# Designing a minibinder against an ArsR/SmtB family transcription factor

Target, from Rhizobium rhizogenes: MIENDIFRALADPTRRAIFEKLAAGSTNASALREGMEISQPAMSQHLSALRSAGLIKDERQGRFVNYEVDPDGLALIAQWLAKYRAYWPARIDALKLLLKDMDQ

Starting minibinder: SKKKEIKKEIEKGLVKIEFSVLYLQADLYSEVEKELEENVNPDDYSDEELAKIEAEYKKKWEKAVIERIPPLVQRLLKELLEKIKKILQ

Predicted complex (target, then binder):
């Protein structure tokens, strides 16, 4: 199967946790490690795998490297979720409407 | 307030459902990829034959995804609604 670097990268629970933390907000590797209790080499390998899959990108900010979710990777994920959206229970739409009404 | 707490739970629950469906796709992809590797020796086939075999396994993966989405999302919705019910008590 010629896809899917994203699926392979997300087959690991630790990389899922890292991806979800970065989806909540960009940060650096030291901050990620404090929340996860993994070694610096292991974190570096996980971040490299996520970056190679196009899920995250890095940006140098002075002496530190900041990581964030890559918008291009997010767009692919959104397409895949949308492809099978018709199979989700219709009640999901009702909850989204309720949430929208609660914003007023 | 209860309204603010319920809003947060719905937001969290919807995000959890999105990630859970993504992870379902990834988990099933790994299972199908392993099955392909265990049952198909690439040395036995031309590139054209391998592409057809891979397309068959992709269809198998897609069928599994479609079959498992409704019960997964229904279960997560039930859990979310139970959390909301507790807030309202």
């Amino acid at each position: 199967m010629i896809e899917n670097d994203i699926f392979r990268a997300l087959a690991d629970p630790t990389r899922r946790a890292i991806f979800e933390k970065l989806a909540a907000g960009s940060t650096n590797a030291s901050a990620l490690r404090e929340g996860m209790e993994i070694s610096q080499p292991a974190m570096s390998q996980h971040l490299s795998a996520l970056r190679s899959a196009g899920l995250i990108k890095d940006e140098r900010q002075g002496r530190f490297v900041n990581y964030e979710v890559d918008p291009d990777g997010l767009a692919l994920i959104a397409q895949w979720l949308a492809k099978y959206r018709a199979y989700w229970p219709a009640r999901i739409d009702a909850l989204k409407l309720l949430l929208k009404d609660m914003d007023q | 307030s209860k309204k603010k707490e319920i809003k947060k739970e719905i937001e969290k629950g919807l995000v959890k459902i999105e990630f859970s469906v993504l992870y379902l796709q990834a988990d099933l992809y790994s299972e199908v990829e392993k099955e392909l590797e265990e049952n198909v020796n690439p040395d036995d086939y031309s590139d054209e034959e391998l592409a057809k075999i891979e397309a068959e396994y992709k269809k198998k993966w897609e069928k599994a995804v479609i079959e498992r989405i409704p019960p997964l999302v229904q279960r997560l919705l039930k859990e979310l609604l139970e959390k909301i019910k507790k807030i309202l008590q």

The site on this transcription factor was largely helical. It combined an N-terminal region around target F7, L10 and R16, an aromatic patch around Y84, Y87 and W88, and a C-terminal stretch including I92, L99 and M102. The 89-residue binder met it with two helices.

All structures and effects on binding were computed, and none was tested experimentally. Each candidate introduced one or more swaps into the baseline, the best design at that point.

## Helix 1 and the target's N-terminal region

The first swap, Y29L, replaced a binder tyrosine that lay against target M1, N4 and F7 and hydrogen-bonded to the N4 backbone. Predicted binding was weaker, and the swap was dropped. Leucine touched target I2 and F7 without that bond, and probably covered this surface less well than a flat ring.

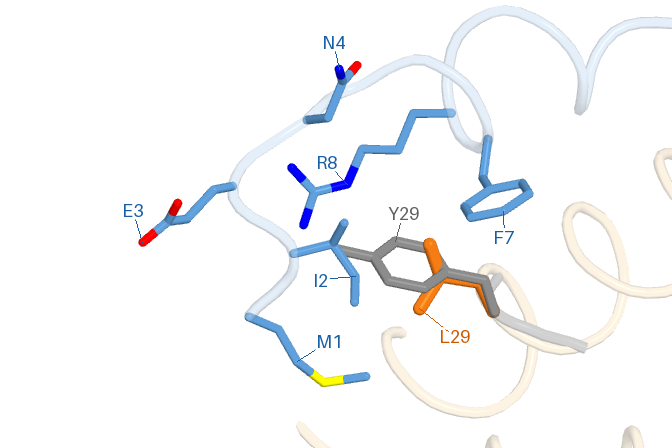
Y29L beside target M1, N4 and F7, with the old side chain gray, the new one orange and target residues blue. Dashes in these pictures mark polar contacts in a single prediction; only those that persist from model to model count as bonds in the text.

Next came I10V, Y23F and L77I. Binder I10 had touched target L99, Y23 had met R16 and hydrogen-bonded to E20, and L77 had touched I92. Predicted binding was unchanged, so the baseline stayed. Phenylalanine lost the bond but reached target L10, while isoleucine added R91 and L95; gains and losses may have cancelled.

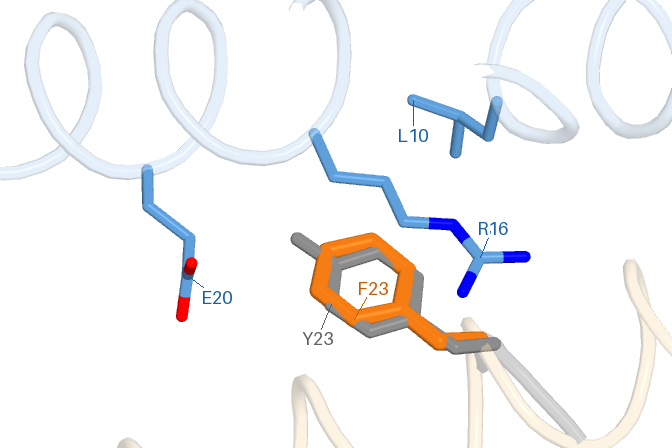
Y23F with target L10, R16 and E20.

D27E lengthened a binder side chain that formed a salt bridge with target R16. The candidate scored below the baseline and was set aside. Glutamate kept the bridge and also rested against R16, so the contacts did not explain the decline.

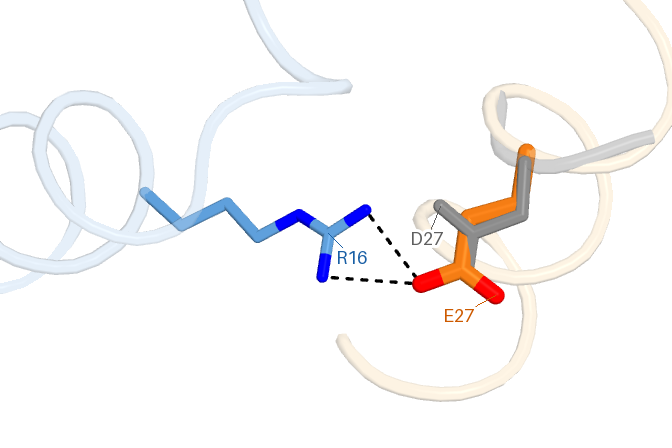
D27E next to target R16.

Q25M replaced a binder glutamine lying against target F7. Predicted binding improved, making this the new baseline. Methionine touched both F7 and Y84 of the target, and removing a polar amide from these aromatic surroundings probably helped.

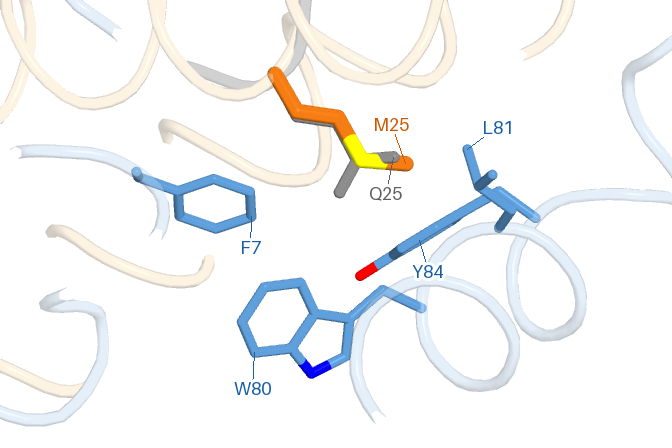
Q25M among target F7, W80, L81 and Y84.

Y29F removed the hydroxyl from the binder ring contacting target M1, N4 and F7. It scored level with the baseline and was not kept. Phenylalanine still met N4 and F7, suggesting that the ring mattered more than its hydroxyl.

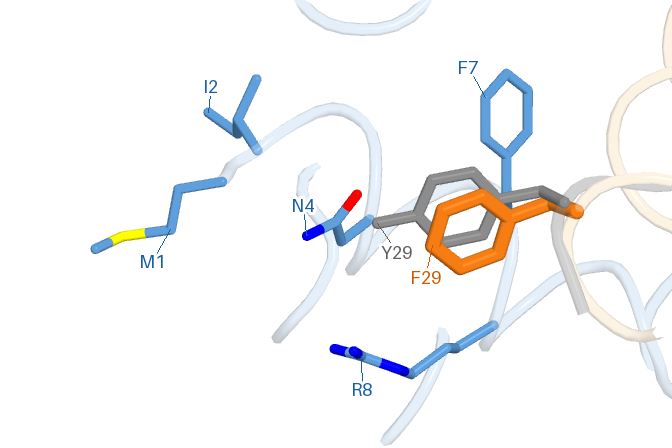
Y29F near target M1, N4 and F7.

## Both helices across the site

E11K, M25G and L77A were tried together. Binder E11 had touched target L99 close to the like-charged D103, M25 had met F7 and Y84, and L77 had met R91 and I92. The combination was expected to enhance affinity and became the baseline. Lysine kept target L99, alanine kept R91, and glycine made almost no contact, while binder V21 and W61 gained target W80. Relief of charge repulsion or a closer fit around W80 could have contributed, but no swap was isolated.

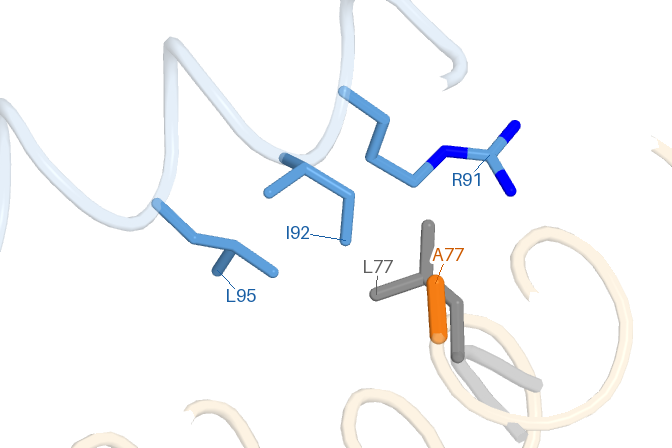
L77A with target R91, I92 and L95.

Another candidate combined Y29F, E54K and A77D. Binder Y29 had rested on target F7 and R8, and A77 on R91, while E54 had no lasting contact. Predicted binding held steady, and the baseline remained. Phenylalanine met target N4 and F7, and aspartate formed a salt bridge with R91, perhaps offset by a lost bridge between binder E62 and target K83.

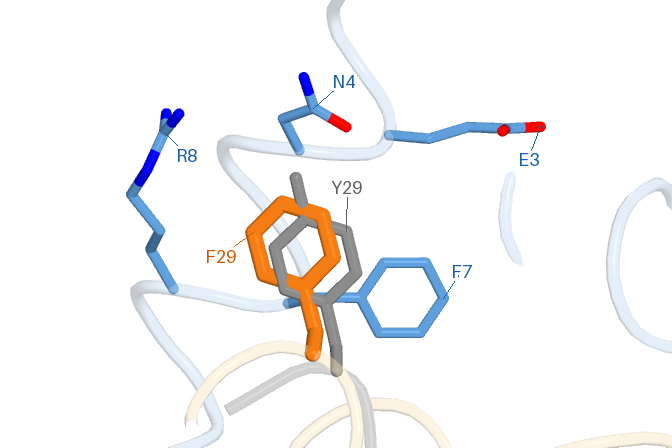
Y29F beside target N4, F7 and R8.

Y23V, E54A and I66M followed. Binder Y23 had lain against and hydrogen-bonded to target R16 and E20, I66 had touched Y84 and Y87, and E54 had no steady partner. Predicted binding was much weaker, and all three were discarded. Valine retained only a contact with target R16, and methionine only Y87. Losing the ring at position 23 was a plausible, unisolated cause.

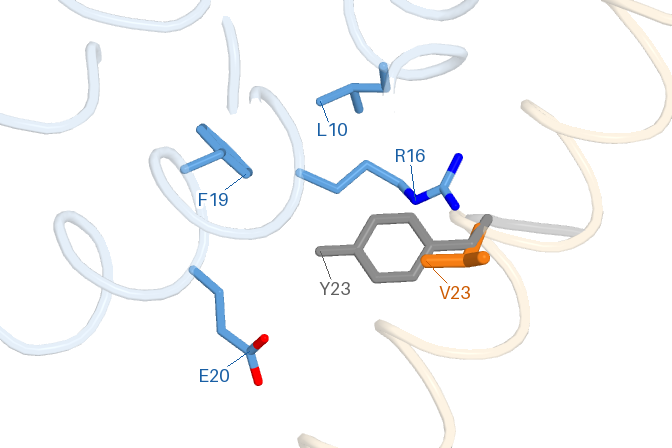
Y23V facing target L10, R16, F19 and E20.

V21G, A26F and K58M altered a binder valine contacting target W80, L81 and W88, an alanine against F7 and L10, and a lysine without a stable contact. This candidate scored far below the baseline and was dropped. It could not be placed reliably on the target, leaving its contacts unknown. Glycine may have left a cavity, or phenylalanine may have crowded a tight space.

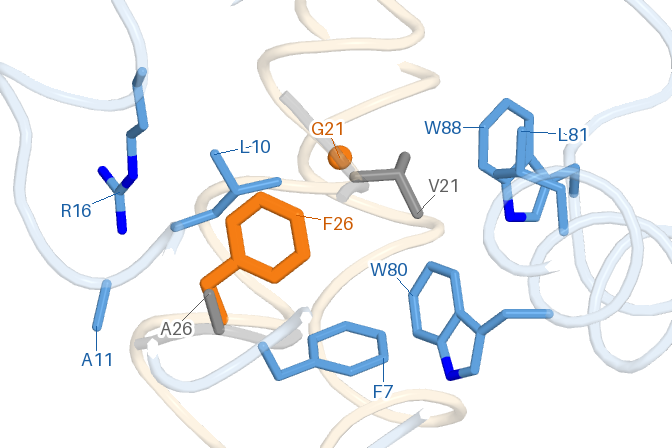
A26F and V21G with target F7, L10, W80, L81 and W88.

K3H, D27N and P70M came next. Binder K3 had touched target M102, D27 had paired with R16, and P70 had grazed Y87 and P89. Expected affinity stayed about the same, so none was adopted. Histidine hydrogen-bonded to the target M102 backbone, asparagine hydrogen-bonded to R16, and methionine met W88 and P89. The salt bridge to R16 was either dispensable or compensated for.

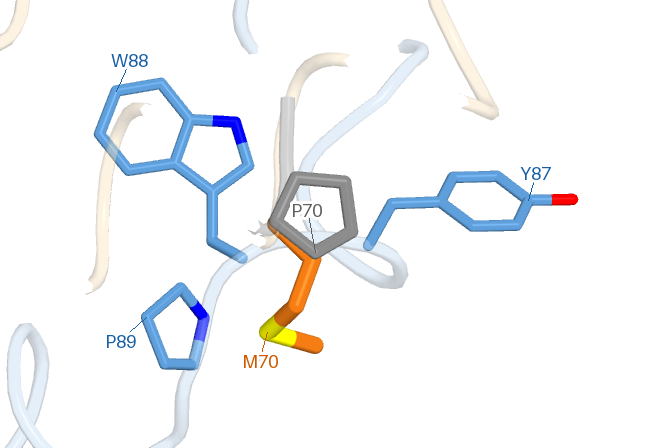
P70M beside target Y87, W88 and P89.

Y29F was then joined by I69Q and P70K. Binder Y29 had contacted target F7 and R8, I69 had lain against Y84, Y87 and W88, and P70 had only brushed Y87 and P89. Predicted binding was stronger, and all three entered the baseline. Phenylalanine added target N4, glutamine hydrogen-bonded to W88, and lysine leaned on Y87; binder E18 also gained a salt bridge with target R85. Since Y29F alone had been neutral, the helix 2 swaps seemed the likelier contributors.

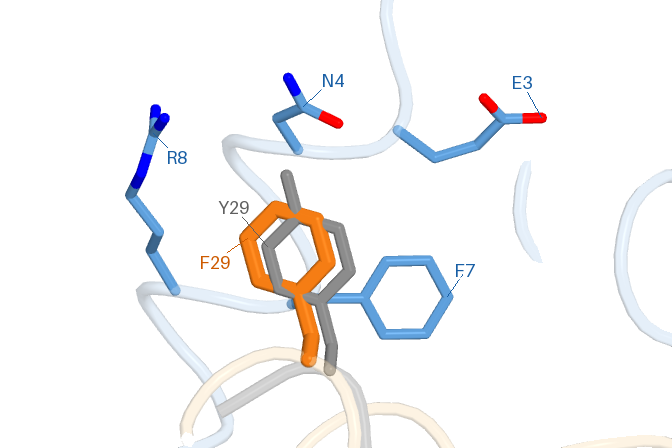
Y29F with target E3, N4, F7 and R8.

On its own, Y23F removed the binder hydroxyl that bonded to target E20 from a ring lying against R16 and E20. Predicted binding was unchanged, and tyrosine stayed. Phenylalanine preserved the packing and the backbone hydrogen bond to target R16 and added L10, so here too the ring appeared to matter most.

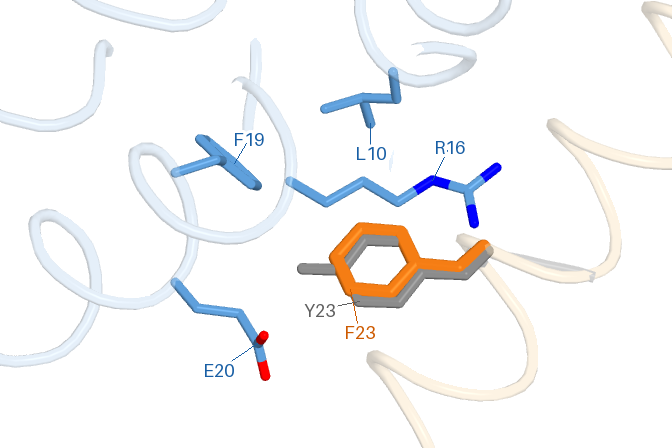
Y23F among target L10, R16, F19 and E20.

## The C-terminal stretch and the hydrophobic center

I10A, I66M and L81M changed three nonpolar binder residues. I10 had touched target L95, L98 and L99, I66 had met Y84 and Y87, and L81 had met R91 and L95. The candidate scored on a par with the baseline, which was retained. Position 10 lost target L98 and position 81 lost L95, while position 66 kept both partners. Binder L14 and I84 picked up target L95, possibly compensating.

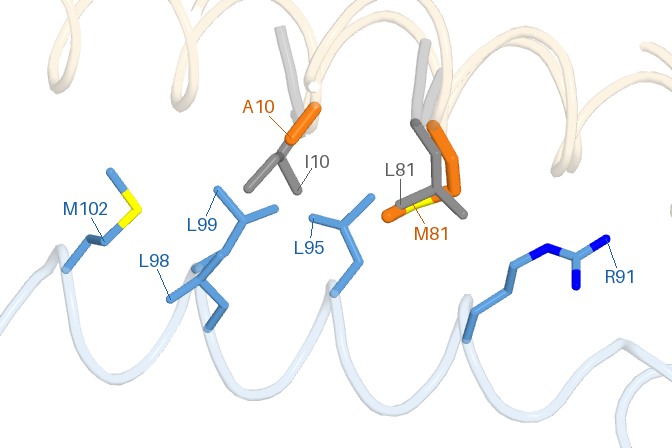
I10A and L81M along target R91, L95, L98 and L99.

V21N put an amide where the binder's valine had nestled against target W80, L81 and W88. It was expected to reduce affinity and was not carried forward. Asparagine held only W88, and burying a polar group among these hydrophobic side chains was probably costly.

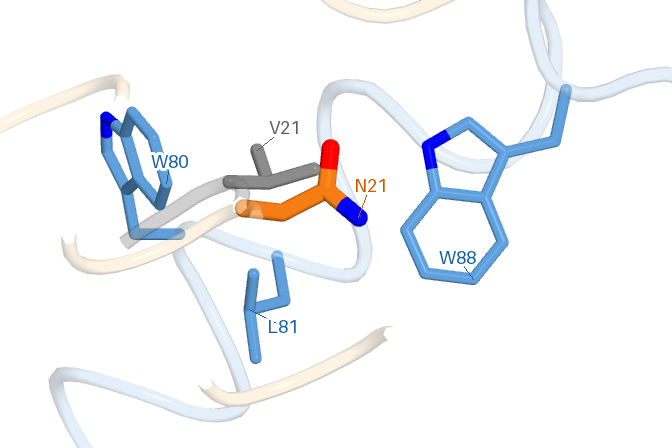
V21N against target W80, L81 and W88.

I6A, G25A and F29A introduced three alanines. Binder I6 had touched target M102, G25 had skimmed F7 and W80, and F29 had covered N4, F7 and R8. Predicted binding was greatly reduced, and the baseline stood. Binder A25 settled against target F7 and W80, but A6 and A29 scarcely reached the target. Loss of the ring at 29 would fit the Y29L result, though the other swaps may have contributed.

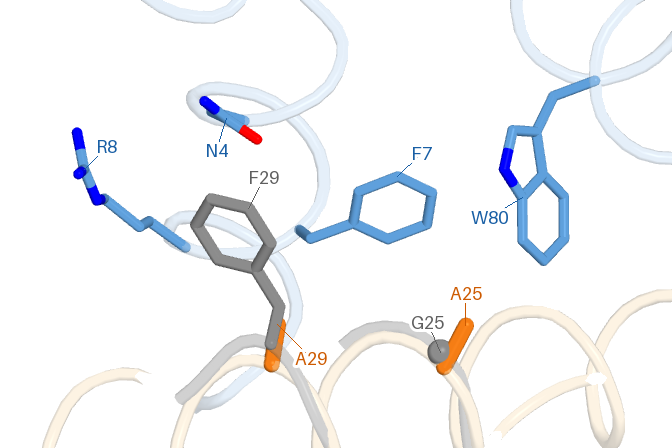
F29A and G25A near target N4, F7, R8 and W80.

I10L, L22F and E33M were made together. Binder I10 had contacted target L95, L98 and L99, L22 had met F7, L10 and I77, and E33 had formed a salt bridge with R8. The candidate scored below the baseline and was left behind. Leucine kept the same partners and phenylalanine added target I6 and W80, but methionine made no steady contact. The lost bridge or crowding by the larger ring could have been responsible.

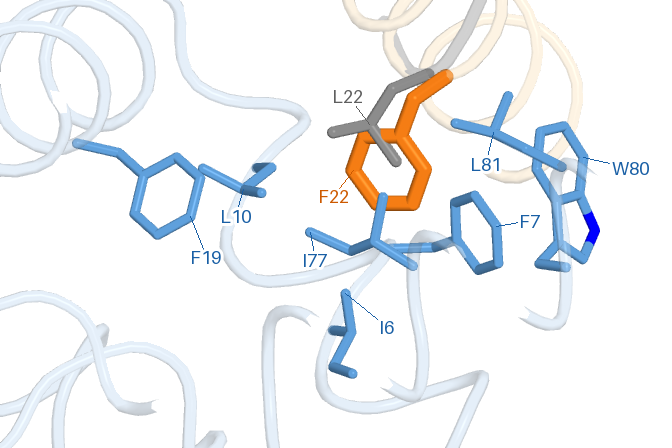
L22F surrounded by target I6, F7, L10, I77 and W80.

A26N, E62A and L81N replaced a binder alanine against target F7 and L10, a glutamate grazing Y84, and a leucine against R91 and L95. Predicted binding was far weaker, and the swaps were rejected. Binder N26 hydrogen-bonded to the target F7 backbone, A62 remained marginal, and N81 lost L95 and hardly reached R91. Polar groups at two hydrophobic contacts likely cost more than the bond returned.

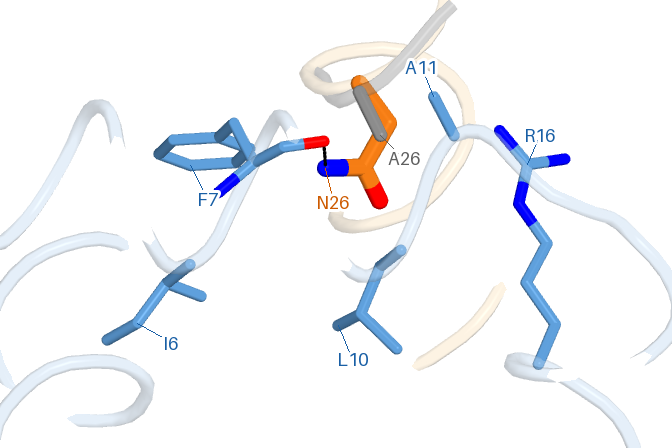
A26N beside target F7, L10 and A11.

## The whole interface

The best design carried E11K, M25G (originally Q25), Y29F, I69Q, P70K and L77A. It scored far above the start, and its interface was predicted with confidence.

Final minibinder: SKKKEIKKEIKKGLVKIEFSVLYLGADLFSEVEKELEENVNPDDYSDEELAKIEAEYKKKWEKAVIERQKPLVQRLAKELLEKIKKILQ

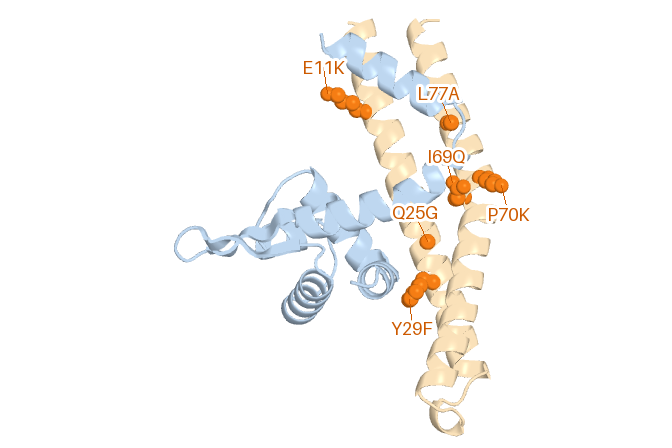
The final complex, with the target pale blue, the binder pale orange and side chains that differ from the start as orange spheres.

The predictions favored a nonpolar center on binder helix 1: valine at 21 against target W80, L81 and W88, with leucine at 22 and a small alanine at 26 against F7 and L10. Aromatic rings belonged at binder positions 23 and 29, where tyrosine and phenylalanine served about equally. Position 25 did better with methionine than glutamine, and accepted glycine in combination.

Around that center, the favored design paired binder E18, D27 and E33 with target R85, R16 and R8, and had lysine at 11 in place of an acid near target D103. On helix 2, binder Q69 hydrogen-bonded to target W88, K70 lay against Y87, and L81 covered L95, although these contributions were never isolated.

The predictions argued against a polar residue at binder position 21, a longer acid at 27 and loss of the ring at 29. With less certainty, because the swaps came in groups, they also disfavored losing the ring at 23, adding bulk at 22 or 26, placing polar groups at 26 or 81, and removing the acid at 33.